Nanobody variants against a 3-hydroxyacyl-CoA dehydrogenase C-terminal domain-containing protein

The surface this nanobody covers is built from helices and loops, with nonpolar side chains lying beside polar groups available for hydrogen bonds. It belongs to a 3-hydroxyacyl-CoA dehydrogenase C-terminal domain-containing protein. All structures and binding outcomes here are computed estimates, and none has been measured.

Target sequence: MLPEFGVHPFEARKECTGFIFNRIWAAIKRESLAVVAEGVARPEDVDGMFKSNLGVPAGPFQMMDAVGLDVVLDIENHYADEFPHLPRHVRELLQSYVDAGKLGVKSGEGFYSYRSGA

Starting nanobody: QVQLQESGGGLVQPGGSLRLSCAASGFSFPIYQDNWVRQAPGEGREWVSSINEFIGYIYYADSVKGRFTIARDNVKNTLYLLMDSLKSDDTAVYYCARLDFVRDSPGGLKLSWGQGTQVTVSS

The two are predicted to dock like this:
Amino acid sequence: MLPEFGVHPFEARKECTGFIFNRIWAAIKRESLAVVAEGVARPEDVDGMFKSNLGVPAGPFQMMDAVGLDVVLDIENHYADEFPHLPRHVRELLQSYVDAGKLGVKSGEGFYSYRSGA
Amino acid sequence: QVQLQESGGGLVQPGGSLRLSCAASGFSFPIYQDNWVRQAPGEGREWVSSINEFIGYIYYADSVKGRFTIARDNVKNTLYLLMDSLKSDDTAVYYCARLDFVRDSPGGLKLSWGQGTQVTVSS
Repeated sequence: MLPEFGVHPFEARKECTGFIFNRIWAAIKRESLAVVAEGVARPEDVDGMFKSNLGVPAGPFQMMDAVGLDVVLDIENHYADEFPHLPRHVRELLQSYVDAGKLGVKSGEGFYSYRSGA
Repeated sequence: QVQLQESGGGLVQPGGSLRLSCAASGFSFPIYQDNWVRQAPGEGREWVSSINEFIGYIYYADSVKGRFTIARDNVKNTLYLLMDSLKSDDTAVYYCARLDFVRDSPGGLKLSWGQGTQVTVSS
């Protein structure tokens, strides 16, 4: 956590490095999704490891549910168009959630359930 | 608990512009995503725009791309939606909504809503 900021000078630097961070973040999401799609761990296991081991306030599956799994899938489809050898099982996992109407917070369910806050 | 108060709605002619504001106050977690969500009469909610500066994320629904701009003023803790080229289809109650990322809960996201502001676009 960055207690002295919350905000900050980081915004100015992001204008120059935003594209690089987006690619790194996309890779983190893709690998996190792969771990789940391959049956190695559950979304809550991955998020828990991020929070516990890296000291971050939120994990990748929380972030994807906040963004929306339809949006996450669209982003992965764009990357797959450019890089055809990216693994399909990640997009297939996302597609299965989207086909089931599990879009994240905006639908009340994604990788997690949000019904109690609605 | 974060409290959210929208303002800036009103009646406008097609092609006109409006700026919605959402002032946030009270407690909020260090990482959050702010959203504009609208609801037209007799329809479901549509998530029209989102901003999460902590991961560099901005989203616009296809229905508003190129016409709406989301922005934040972090000094005033205020979220904006700049709406240009308004159409009758944009008529709705617009809500600001904050998703706080809760560390100590599996999948923890806390959604807080404002009261909404009416936007009416009529010829």

Residues are numbered sequentially along each chain, not by an antibody scheme. Each step mutates the parent, meaning the best design so far.

1. What happens with G107F, where the binder's CDR3 glycine only grazes target Q62, Y112 and Y114? Prediction: The variant is less likely to bind, by the model. It has no reliable placement on the target, perhaps because the rigid ring is hard to accommodate.

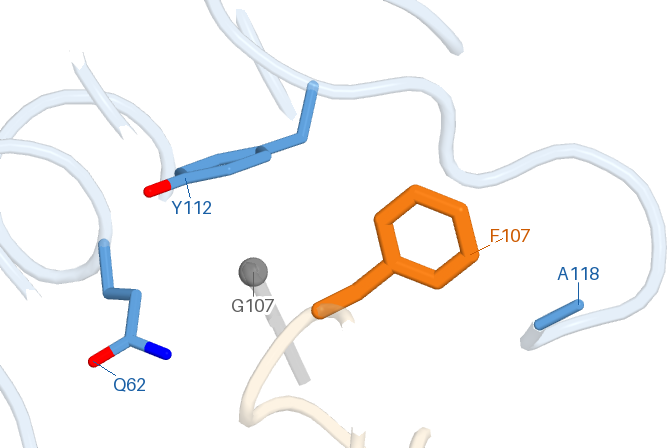
G107F near target Q62 and Y112, with the old residue gray, the new one orange and target residues blue. In every panel, a dashed line is a polar contact in that particular model; only those that persist from model to model count as bonds in the text.

2. Binder L111, in CDR3, makes no lasting contact with the target, so what does L111G do? Prediction: It comes out behind, with an uncertain binding arrangement. Target contacts do not explain this, though the leucine may support the loop's shape.

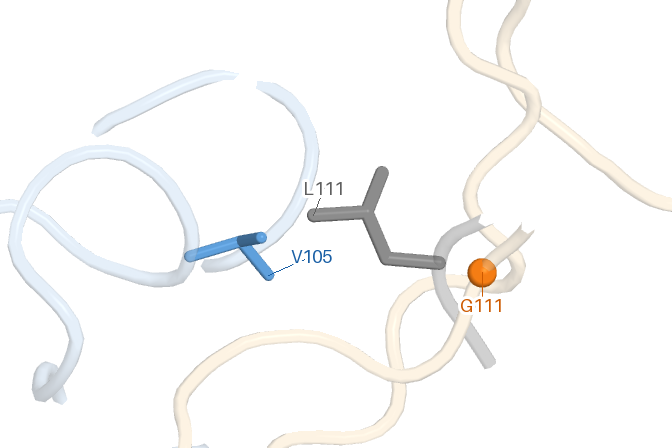
L111G laid onto the parent's pose, with target V105.

3. How does L99S fare, given that this CDR3 leucine rests against target A66 and V105? Prediction: A weaker binder is expected. No dependable complex emerges, and serine is probably too small and polar to cover these nonpolar helix residues.

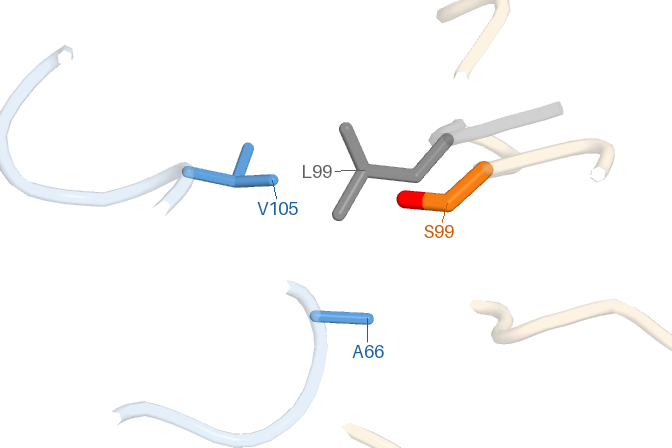
L99S with target A66 and V105.

4. The backbone of binder G108, in CDR3, hydrogen-bonds to target Q62. What follows from G108Y? Prediction: By the model, binding becomes less likely. The nanobody's position is unresolved, which may mean that the loop needs glycine's flexibility or lacks room for a ring.

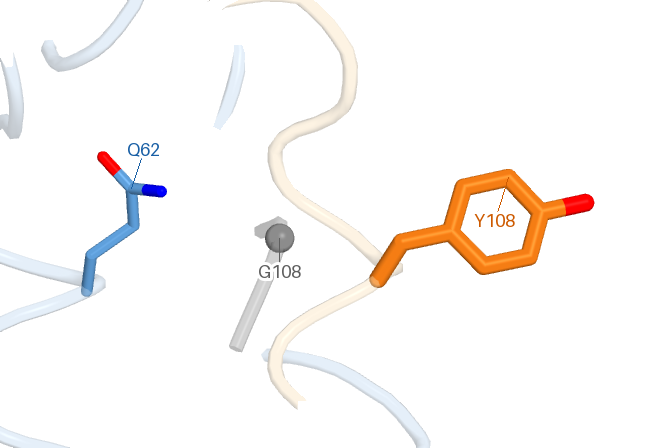
G108Y laid onto the parent's pose, with target Q62.

5. What about G107T, at the binder glycine that skims target Q62, Y112 and Y114? Prediction: It comes out about level, and the parent stays. Binder T107 leans on target Y114 and forms a backbone hydrogen bond to target Q62, while binder G108 loses its own bond to that residue. Gain and loss may cancel.

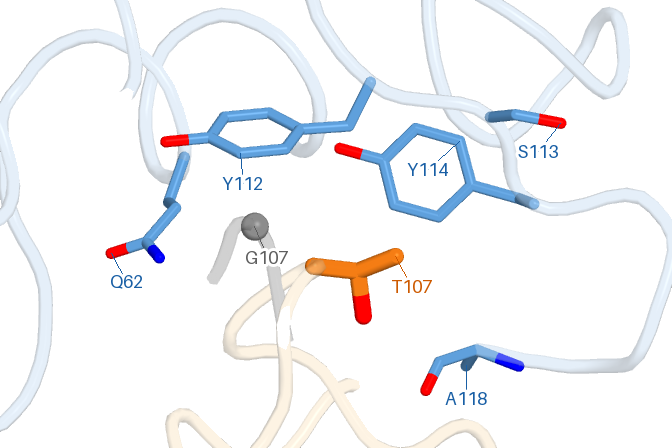
G107T with target Q62, Y112, S113 and Y114.

6. In CDR3, binder R103 lies against target P57, hydrogen-bonds to the backbone of target V56, and bonds through its own backbone to target K51. How does R103I compare? Prediction: It falls behind the parent. No convincing bound arrangement appears; losing arginine's polar reach could contribute, but the cause is unclear.

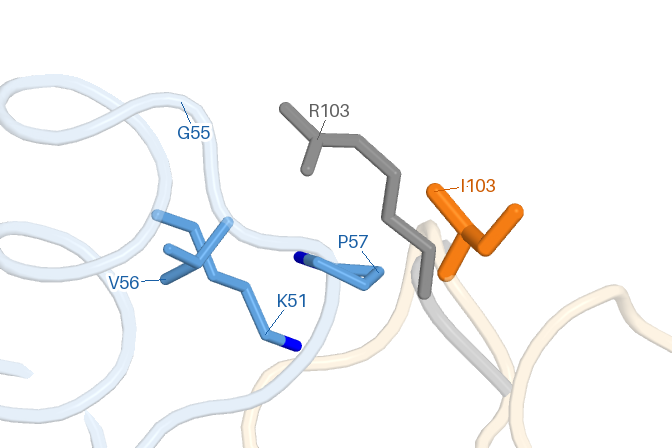
R103I with target K51, V56 and P57.

7. Over in CDR2, binder G56 just brushes target N22. What does G56Y do? Prediction: The variant is expected to be a stronger binder and becomes the parent. The tyrosine settles against target T17, G18 and F21, probably covering helix surface that glycine leaves bare. Having no side chain, target G18 may let the ring approach closely.

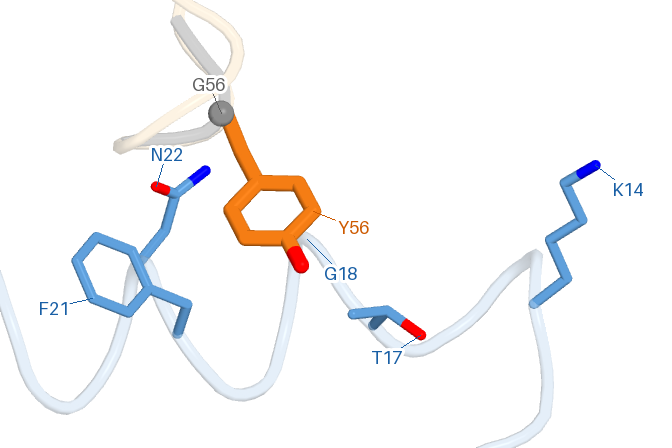
G56Y with target T17, G18, F21 and N22.

8. Next door, binder I55 now sits against target F21, W25 and M63. Where does I55M land? Prediction: It comes out behind. Methionine keeps the same partners, and binder framework residue W47 even gains contact with target V105, so the contacts leave the result unexplained. A more flexible side chain may cost more to hold still.

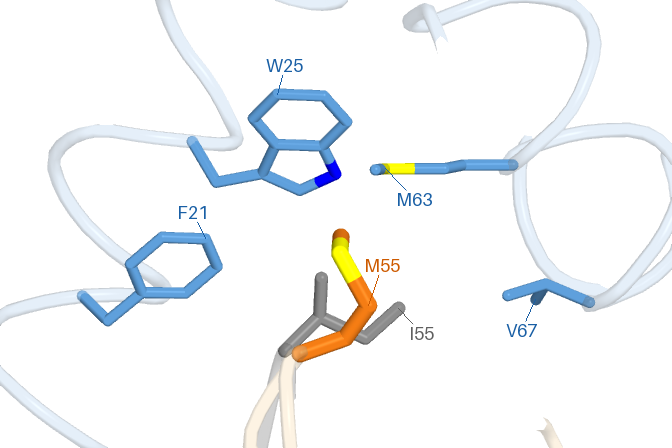
I55M with target F21, W25 and M63.

9. In this parent, binder R103 hydrogen-bonds to the backbones of target K51 and V56. What comes of R103V? Prediction: Binding is about as likely as before, so arginine stays. Valine touches target P57 and bonds through its backbone to target K51. Arginine thus seems dispensable here, although the contacts do not explain why isoleucine, tried in a different parent, fares worse.

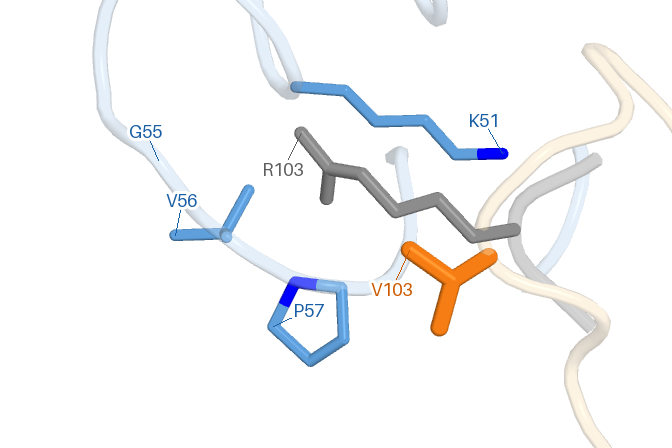
R103V with target K51, V56 and P57.

10. What if L99N puts an amide of similar size where the binder's leucine meets target A66 and V105? Prediction: The variant is far less likely to bind, by the model, and cannot be placed reliably. Taken with serine, this suggests that the site needs nonpolar character, since burying an unpaired polar group is costly.

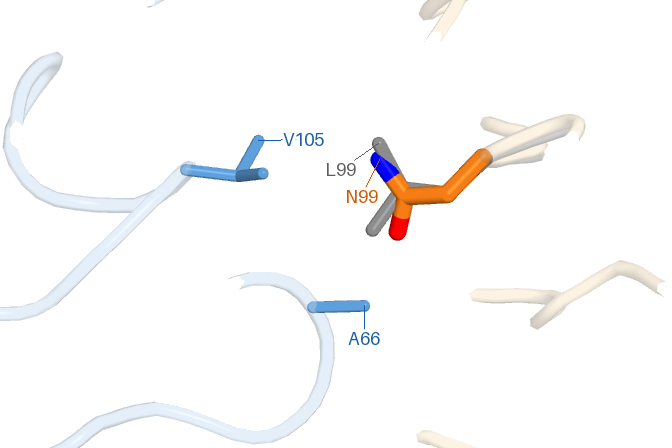
L99N with target A66 and V105.

11. Binder Y56 covers target T17, G18 and F21. How does Y56Q change things? Prediction: A weaker binder is expected. Of those partners, glutamine keeps only F21, presumably because its slim chain cannot match a ring's broad face.

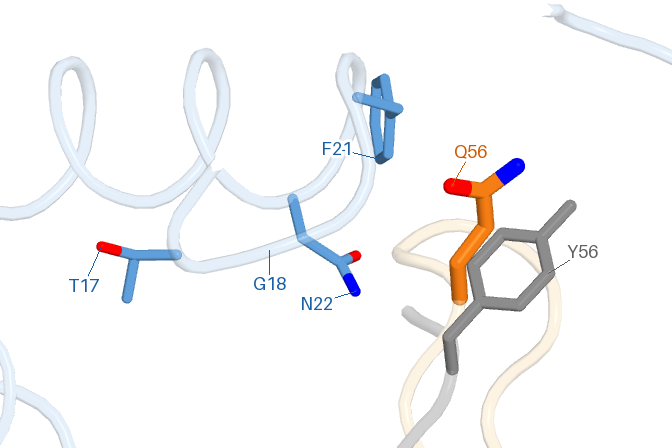
Y56Q with target T17, G18, F21 and N22.

12. And Y56R, replacing that same tyrosine on target T17, G18 and F21? Prediction: It comes out behind the parent. Arginine merely grazes target N22, and binder I55 loses touch with target F21. A flexible, charged chain seems ill suited to this patch, and the tyrosine may also help seat its neighbor.

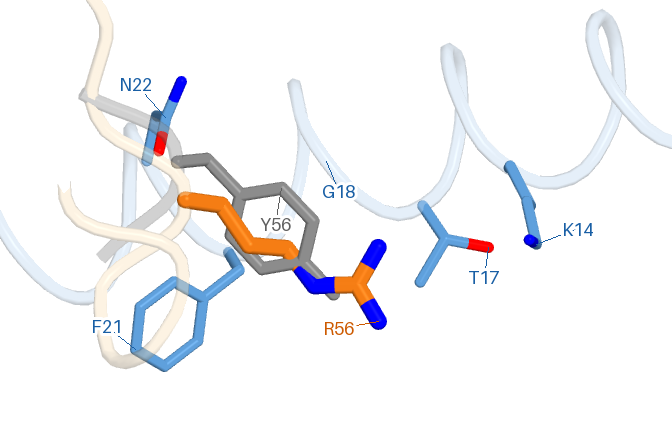
Y56R with target T17, G18, F21 and N22.

13. Binder G107 still has only glancing contact with target Q62, Y112 and Y114. What does G107N bring? Prediction: This variant is more likely to bind, by the model, and becomes the parent. Asparagine nestles against target Y112 and Y114 and hydrogen-bonds to the backbone of target S113. Elsewhere, binder W47 gains packing with target V105, and binder R103 with target K51. A compact amide plausibly has the reach and polarity this target loop needs.

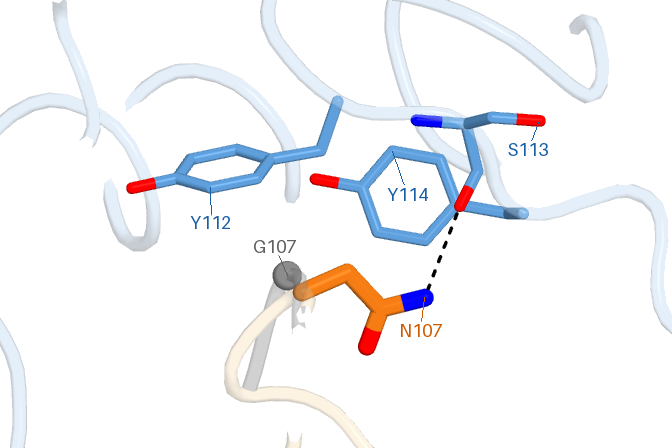
G107N with target Y112, S113 and Y114.

14. In CDR3, binder F101 presses on target A58, M63 and A66. What is the effect of F101K? Prediction: The variant is expected to be a much weaker binder. No trustworthy complex is found, probably because lysine removes the ring and brings a charge onto a nonpolar surface.

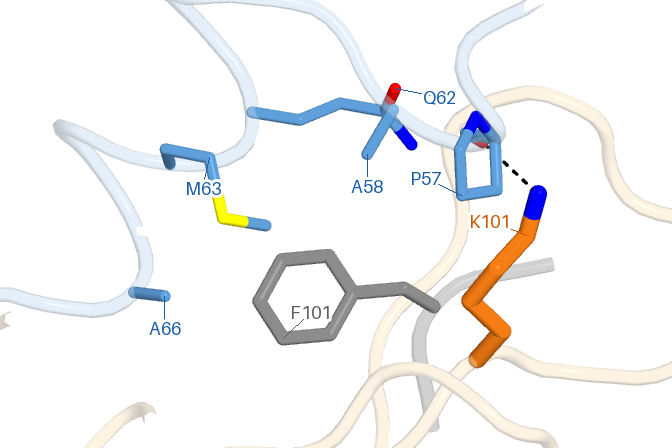
F101K with target A58, M63 and A66.

15. How does N107M fare, replacing the binder asparagine that contacts target Y112 and Y114 and bonds to the backbone of target S113? Prediction: It comes out behind. Methionine retains only the contact with target Y114. Its side chain cannot reproduce the amide's hydrogen bond, which suggests that polar fit matters more here than bulk.

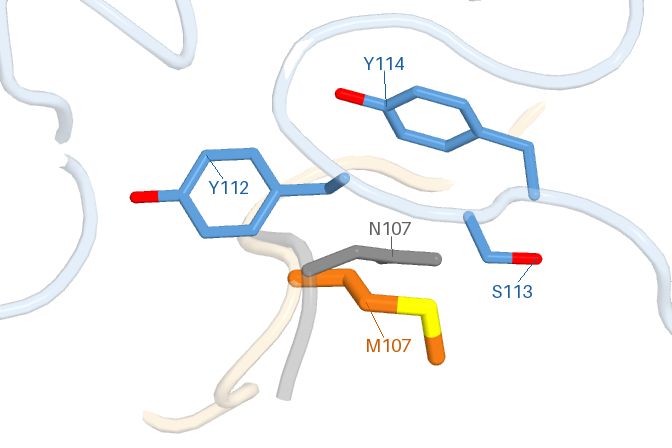
N107M with target Y112, S113 and Y114.

16. In CDR2, binder Y57 rests on target V67 and hydrogen-bonds to its backbone. What happens when Y57F removes the hydroxyl? Prediction: The variant comes out ahead, and the mutation is kept. The hydrogen bond is gone, but the ring lies against target V67 and V71. These helix valines may suit a wholly nonpolar ring, with the bond perhaps not repaying the cost of taking the hydroxyl out of water.

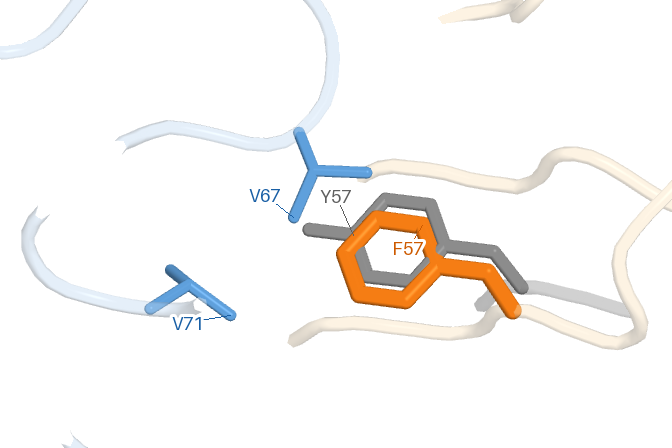
Y57F with target V67 and V71.

The best design overall carries G56Y, Y57F and G107N. It comes out far ahead of the start in the prediction, and its interface is modelled with confidence.

Final nanobody: QVQLQESGGGLVQPGGSLRLSCAASGFSFPIYQDNWVRQAPGEGREWVSSINEFIYFIYYADSVKGRFTIARDNVKNTLYLLMDSLKSDDTAVYYCARLDFVRDSPNGLKLSWGQGTQVTVSS

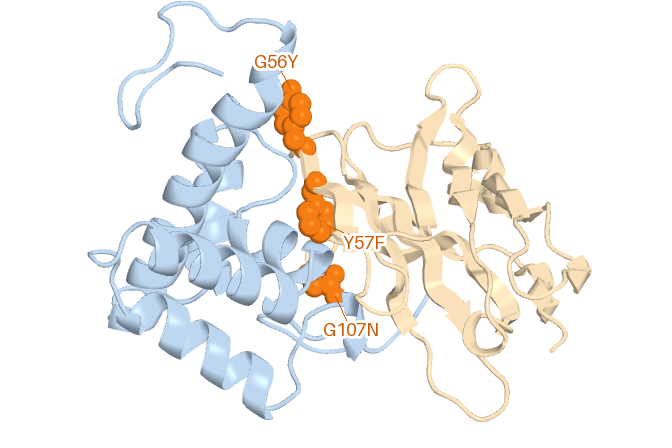
The whole final complex, with the target pale blue, the binder pale orange and the side chains from G56Y, Y57F and G107N as orange spheres.

What, then, does this target want from a binder? The predictions favor a nonpolar center in CDR3, with L99 on target A66 and V105, and F101 on target A58, M63 and A66. In CDR2 they favor branched I55 against target F21, W25 and M63, an aromatic Y56 over target T17, G18 and F21, and a plain ring, F57, on target V67 and V71. At binder position 107 they favor a small amide that can bond to the backbone of target S113.

Binder position 103 is less clear-cut, accepting valine in one parent but not isoleucine in another. Binder I31, Q33, W47, Y59 and L109 also contact the target, but their preferences are untested. On the binder, the predictions argue against polar or charged replacements at 99 and 101, long flexible chains at 55 and 56, bulky residues at 107 and 108, and stripping the side chain from L111, even though it has no steady partner on the target.